# A minibinder against a DUF4440 domain-containing protein

The binder covered a patch of helices and loops on its target, a DUF4440 domain-containing protein, where exposed leucines and a phenylalanine lay among charged, mostly acidic, side chains. All structures and outcomes described here were computed, and none was measured experimentally.

Target sequence: MAENLLKKWETCLNNGDLNGIVELYADNAVLWGTFSDIIRDNPELIREYFEALFLRENLNVKFGSSNLRSFGEAAIYSGDYEFSYQGDEKVSCPARFSFVFYKDESGQYRIIDHHSSLVPGAC

Starting binder: MKRYESPLPDDVTLIILVAPDQDPSKSRVPKVRYRNKDGNLVQANIVWRVEDDKLVVLMGRPRVIN

Folding the sequences together gives this model.
Amino acid sequence: MAENLLKKWETCLNNGDLNGIVELYADNAVLWGTFSDIIRDNPELIREYFEALFLRENLNVKFGSSNLRSFGEAAIYSGDYEFSYQGDEKVSCPARFSFVFYKDESGQYRIIDHHSSLVPGAC
Amino acid sequence: MKRYESPLPDDVTLIILVAPDQDPSKSRVPKVRYRNKDGNLVQANIVWRVEDDKLVVLMGRPRVIN
């Protein structure tokens, strides 16, 4: 179920599980990450995004509200979350997301699209 | 065990030993602690992996710890 995949994403992020989080993305996934100004449209670019993200000390994400809609083989999760990490002081970065999950040939859901943006004016 | 080395700031060398059953192409995200040029103990996150038989290391911002 797509809901389990979102929880796995959260767990991987909060545990610094780089390989675990990257594996959730399909080979043809597209990521617009919260902390990157470029599109990440291949596995190498998506891995590089998370490599840089995990250099942040005490990185954590806290999910707020979310909305799930199902469309056949696809599921769309829209909502908000807040990243935090240790800079000179603790940094808090509220953001809004959309995840699109798609069932692959094996019947396993993968992230095929992830767009995340800071709340305007945040961090 | 296979041994890899990478320089870090302040003339510190990072040494990674990879066990035969580890996949060295999978990235690791450990913390490192070392003494900087000012004599302070610092900590940082690093990301490392082996790519084409070479160690690739990225390092986060060091923070002085007391």

In the starting model, binder Ser27, Val29, Asn45, Val47 and Leu58 covered the hydrophobic patch formed by target Leu18, Phe54 and Leu55, while binder arginines paired with the acids around it. Each candidate was made from the current lead, initially the starting binder, and compared with it.

## The charged rim

The first candidate changed binder Arg63, which formed a salt bridge with target Glu57, to Ala. This was expected to reduce affinity. Alanine hardly reached Glu57, and binder Gln43 lost its hydrogen bond to the same residue, suggesting that the arginine helped position the carboxylate.

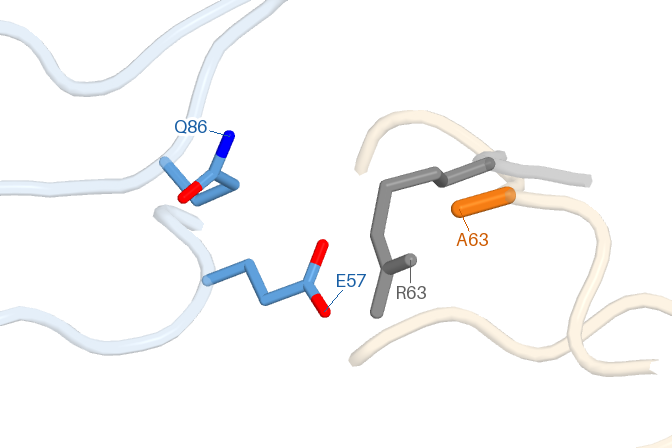
Binder Arg63 to Ala, with the old side chain in gray, the new one in orange, and target Glu57 and Gln86 in blue. Dashes in these pictures mark polar contacts in a single prediction; the text goes by what most predictions agree on, which may be fewer bonds.

Binder Arg35, a strand residue with no stable target contact, was changed to Lys. Predicted affinity stayed about the same, and the substitution was not kept. Lysine preserved the charge and likewise found no partner.

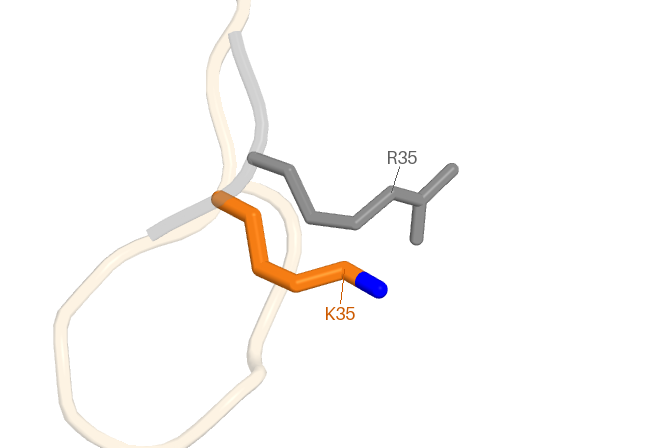
Binder Arg35 to Lys, with no target residue near enough to draw.

Binder Glu51, on the fourth strand and also without a persistent contact, became Lys. The substitution was expected to enhance affinity, and this candidate became the current lead. The lysine formed a salt bridge with target Glu44, binder Arg49 settled against target Glu51, and binder Val29 lost contact with target Phe54. A positive charge probably suited this acidic edge better.

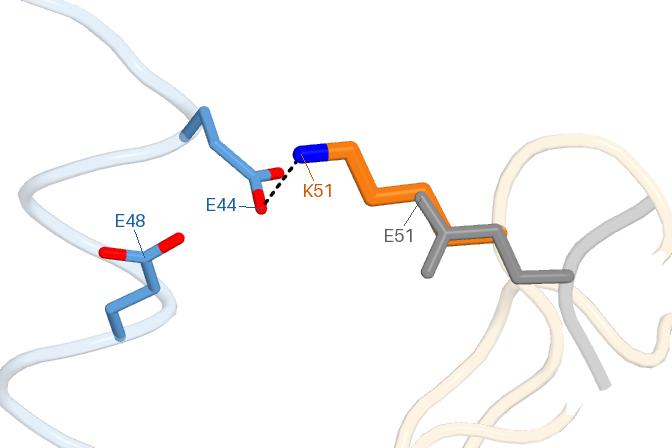
Binder Glu51 to Lys, beside target Glu44 and Glu48.

## On and around the hydrophobic patch

Binder Ser27 to Pro altered a loop residue that lay against target Leu18 and hydrogen-bonded to target Arg47, Glu51 and, through its backbone, Asn19. A large loss of affinity was predicted. Proline kept the Leu18 contact and the backbone bond and rested against Arg47, but the other hydrogen bonds disappeared, as did the salt bridge from binder Lys51. The missing hydroxyl was a likely cause.

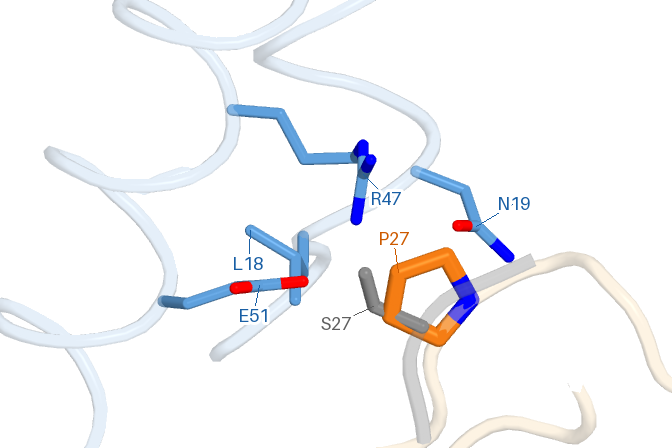
Binder Ser27 to Pro, with target Leu18, Asn19, Arg47 and Glu51.

On the fourth strand, binder Val47, which sat against target Glu51 and Leu55, was changed to Lys. Expected affinity fell sharply, and the binder could not be placed reliably. Despite the nearby acid, a long, charged side chain probably fitted poorly against the hydrophobic patch.

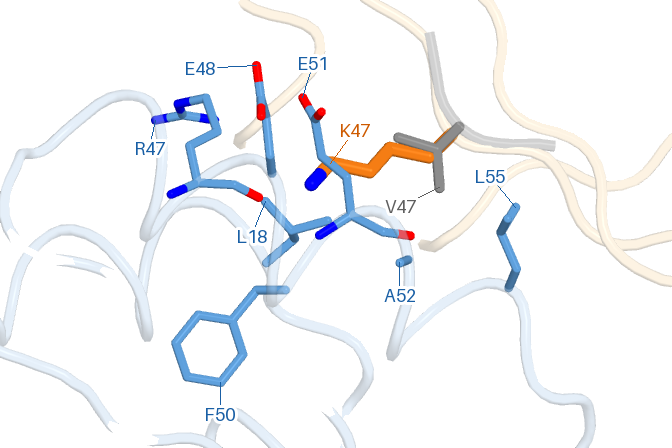
Binder Val47 to Lys, laid onto the earlier design's pose, with target Leu18, Arg47, Glu48, Phe50, Glu51, Ala52 and Leu55.

Binder Leu58, which touched target Leu55 from the fifth strand, became Tyr. This was expected to reduce affinity greatly. Tyrosine still touched Leu55, so the contacts did not explain the loss, although its rigid ring or hydroxyl may have been hard to accommodate.

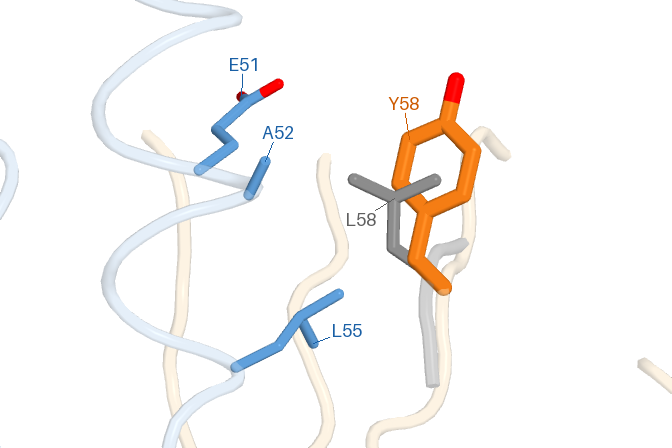
Binder Leu58 to Tyr, near target Glu51, Ala52 and Leu55.

Binder Asn45 to Trp replaced a residue that hydrogen-bonded to the backbone of target Phe54 and Arg56 and leaned on target Leu55. The prediction was for far weaker binding, with no dependable bound arrangement. A small amide can both donate and accept hydrogen bonds at an exposed backbone, which a bulky indole presumably could not reproduce.

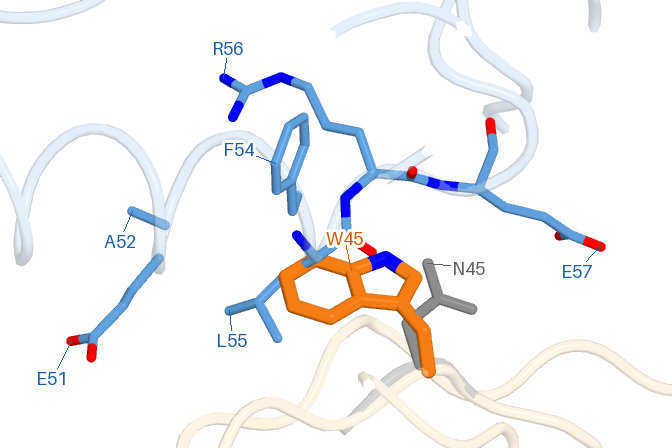
Binder Asn45 to Trp, superposed on the earlier design's pose, with target Glu51, Ala52, Phe54, Leu55, Arg56 and Glu57.

Binder Arg28, on the third strand and making no lasting target contact, was changed to Tyr. Affinity was expected to rise, and the substitution joined Lys51 in the current lead. Tyrosine made no stable contact either, while the salt bridge from binder Lys26 to target Glu23 and the packing of binder Arg49 against target Glu51 were lost. The contacts left the gain unexplained, though tyrosine may have suited the binder's own strand.

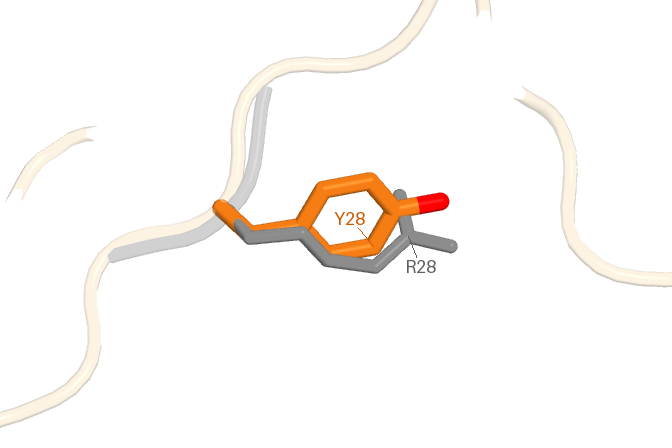
Binder Arg28 to Tyr, with no target residue within drawing range.

Next door, binder Val29, which rested on target Leu18, became Phe. Modelled affinity dropped steeply, and the binder's placement became uncertain. The space over the patch was probably too shallow for an aromatic ring.

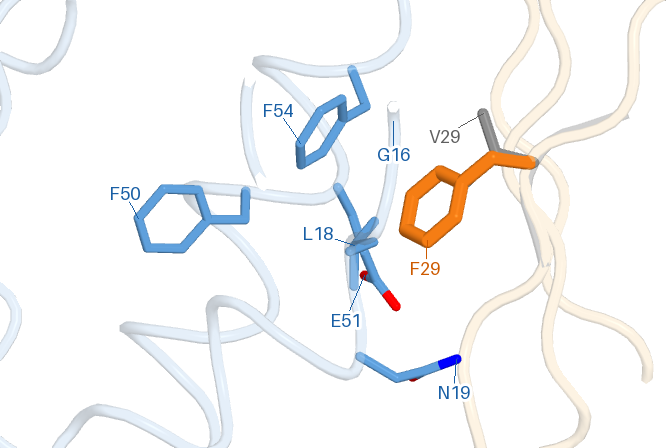
Binder Val29 to Phe, laid onto the earlier design's pose, with target Gly16, Leu18, Asn19, Phe50, Glu51 and Phe54.

Binder Ser27, now touching target Leu18 and Glu51 and hydrogen-bonded to target Asn19, Arg47 and Glu51, was changed to Met. This was expected to reduce affinity substantially. Methionine lay against Leu18, Arg47 and Glu51, but of the hydrogen bonds only the backbone one to Asn19 survived. Packing apparently could not replace the hydroxyl.

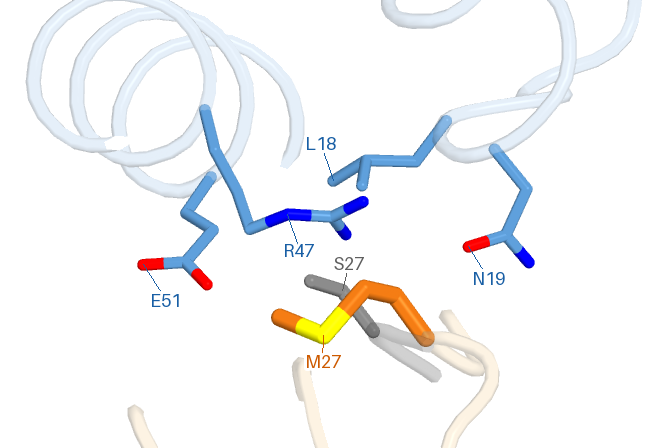
Binder Ser27 to Met, with target Leu18, Asn19, Arg47 and Glu51.

Binder Leu58, in contact with target Glu51 and Leu55 in the current lead, became Met. Little change in affinity was expected, and leucine stayed. Methionine held both contacts, and the backbone of binder Ser25 gained a hydrogen bond to target Arg47. The site seemed to tolerate a flexible, leucine-sized side chain much better than tyrosine.

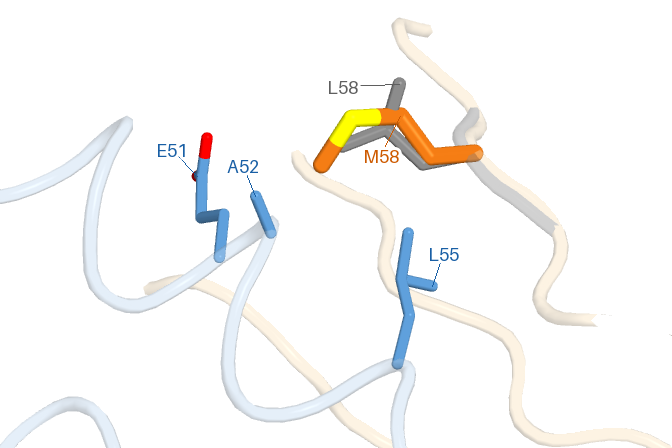
Binder Leu58 to Met, near target Glu51, Ala52 and Leu55.

## The charged face of the target helix

Binder Arg49 to Val replaced a side chain that formed salt bridges with target Glu44 and Glu51 while lying against the similarly charged target Arg47. Computed affinity was much lower. Valine made no consistent target contact, and binder Lys51 lost its bridge to target Glu44. Losing these ion pairs probably outweighed any relief from repulsion.

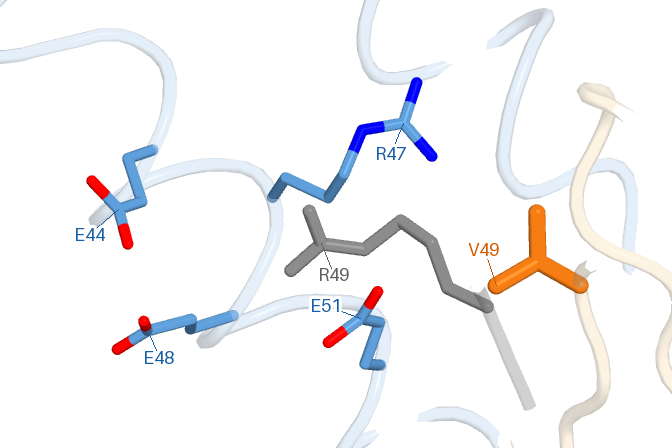
Binder Arg49 to Val, with target Glu44, Arg47, Glu48 and Glu51.

Another candidate changed the same bridging Arg49 to Leu. It too was expected to reduce affinity severely. Leucine only grazed target Glu51, and the binder's Lys51 bridge again disappeared, although binder Val29 regained target Phe54. Neither aliphatic replacement seemed to have the reach or charge for this face.

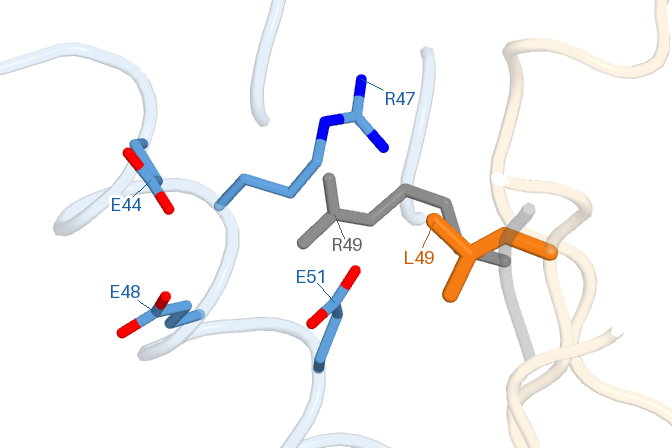
Binder Arg49 to Leu, with target Glu44, Arg47, Glu48 and Glu51.

## The strand and loops flanking the patch

Binder Pro30, a third-strand residue with no regular target contact, became Gly. The change was expected to enhance affinity and was carried forward into the current lead. Glycine found no partner itself, but binder Lys26 paired with target Glu23, binder Val29 met target Phe54, and binder Val47 reached target Leu18. Meanwhile, binder Arg49 and Lys51 lost their bridges to target Glu51 and Glu44, respectively. A freer backbone may have let the sheet settle onto the hydrophobic patch.

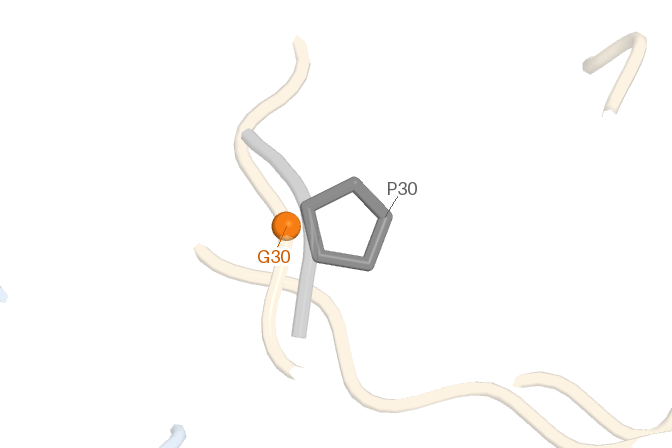
Binder Pro30 to Gly, with no target residue close enough to show.

Binder Val29, now against both target Leu18 and Phe54, was changed to Tyr. A steep fall in affinity was predicted. Tyrosine touched target Gly16 instead, and binder Gln43 lost its hydrogen bond to target Glu57. As with phenylalanine, the ring seemed too large for valine's place.

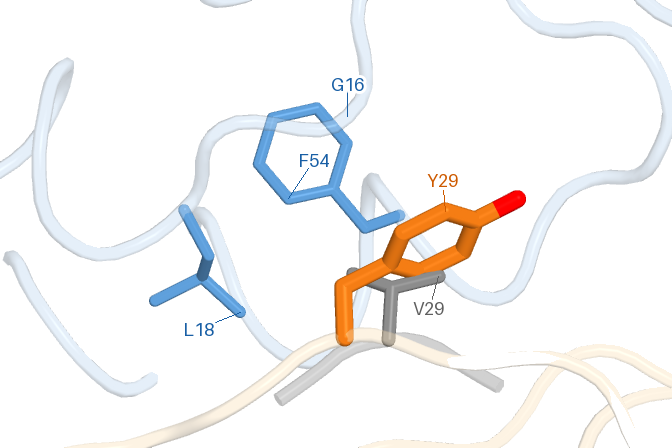
Binder Val29 to Tyr, with target Gly16, Leu18 and Phe54.

Binder Ser27, which in this lead touched target Leu18 and Glu51 and hydrogen-bonded to target Asn19 and Glu51, became Asp. This was expected to reduce affinity greatly, and no trustworthy complex emerged. A carboxylate would plausibly repel the glutamate that the hydroxyl had bonded to.

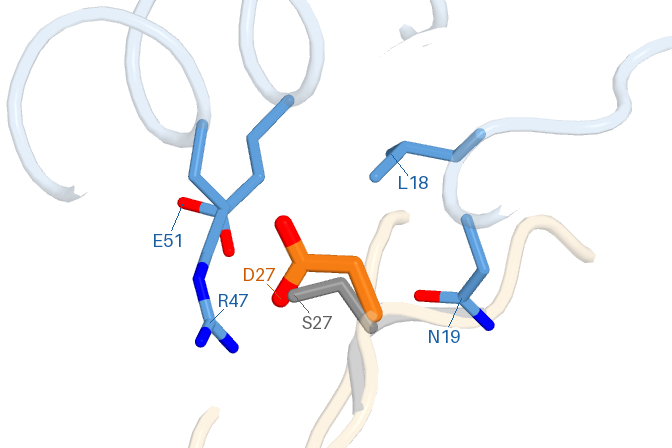
Binder Ser27 to Asp, superposed on the earlier design's pose, with target Leu18, Asn19, Arg47 and Glu51.

Binder Ser27 to Met was then tried with Gly30 present, starting from those same serine contacts. Predicted affinity was again far lower. Methionine kept the packing and the backbone bond but lacked the hydrogen bond to target Glu51, suggesting that the small hydroxyl side chain still mattered.

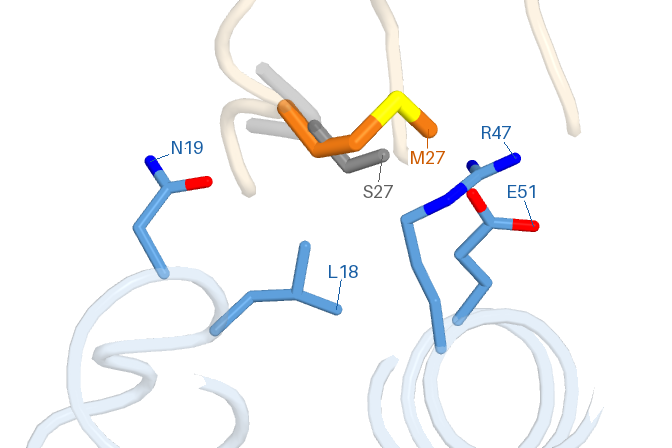
Binder Ser27 to Met, beside target Leu18, Asn19, Arg47 and Glu51.

Binder Gly60, a loop residue that only brushed target Leu55, was changed to Leu. Affinity was expected to decline. Leucine packed against Leu55 and binder Asn45 gained contact with target Glu57, but binder Val47 came away from target Leu18. The added bulk may have shifted the sheet or strained a loop that favored glycine.

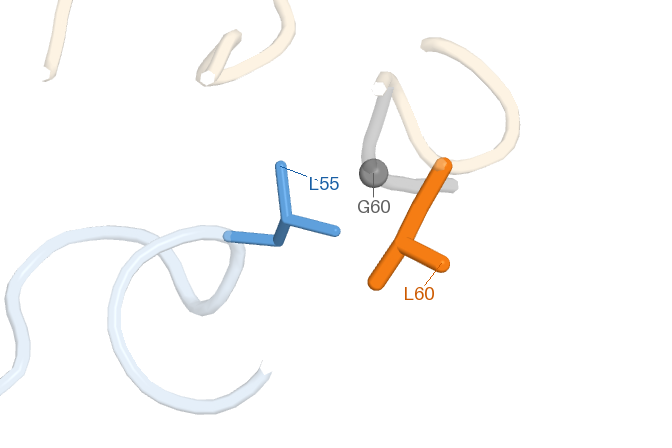
Binder Gly60 to Leu, next to target Leu55.

## The whole interface

The best design combined the binder substitutions Glu51 to Lys, Arg28 to Tyr and Pro30 to Gly. Its interface was modelled with confidence, and its predicted affinity was far above that of the starting binder, although none of these residues held a stable target contact in the final model.

Final binder: MKRYESPLPDDVTLIILVAPDQDPSKSYVGKVRYRNKDGNLVQANIVWRVKDDKLVVLMGRPRVIN

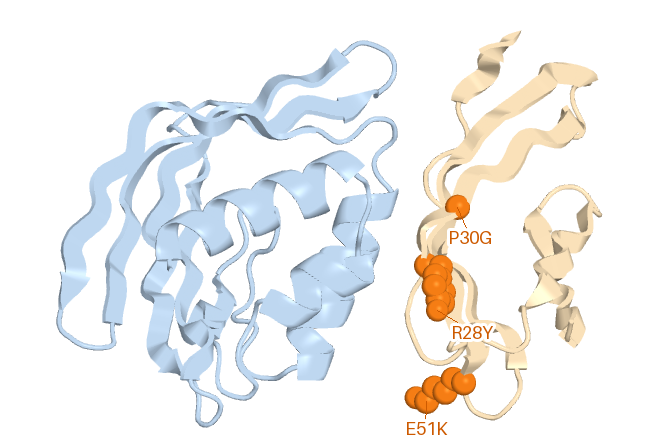
The final complex, with the target in pale blue, the binder in pale orange, and side chains that differ from the start as orange spheres.

Against this target, the predictions favored compact nonpolar side chains over target Leu18, Phe54 and Leu55: valine at binder positions 29 and 47, and leucine or methionine at 58. Beside these they favored small hydrogen-bonding residues, with binder Ser27 engaging target Asn19 and Glu51, and binder Asn45 the backbone of target Phe54 and Arg56.

At the rim they favored long, positive side chains. Binder Arg63 paired with target Glu57 alongside binder Gln43, while binder Lys26 and Arg61, never varied, met target Glu23 and Asp88. Arginine was also preferred to valine or leucine at binder position 49, although its salt bridges were absent from the final model. Just off the contact surface, tyrosine at binder position 28 and glycine at 30 were favored, perhaps through effects on the binder's own structure.

In the binder, the predictions argued against aromatic rings at 29, 45 and 58, lysine at 47, leucine at 60, and trading the serine at 27 for a nonpolar or acidic residue.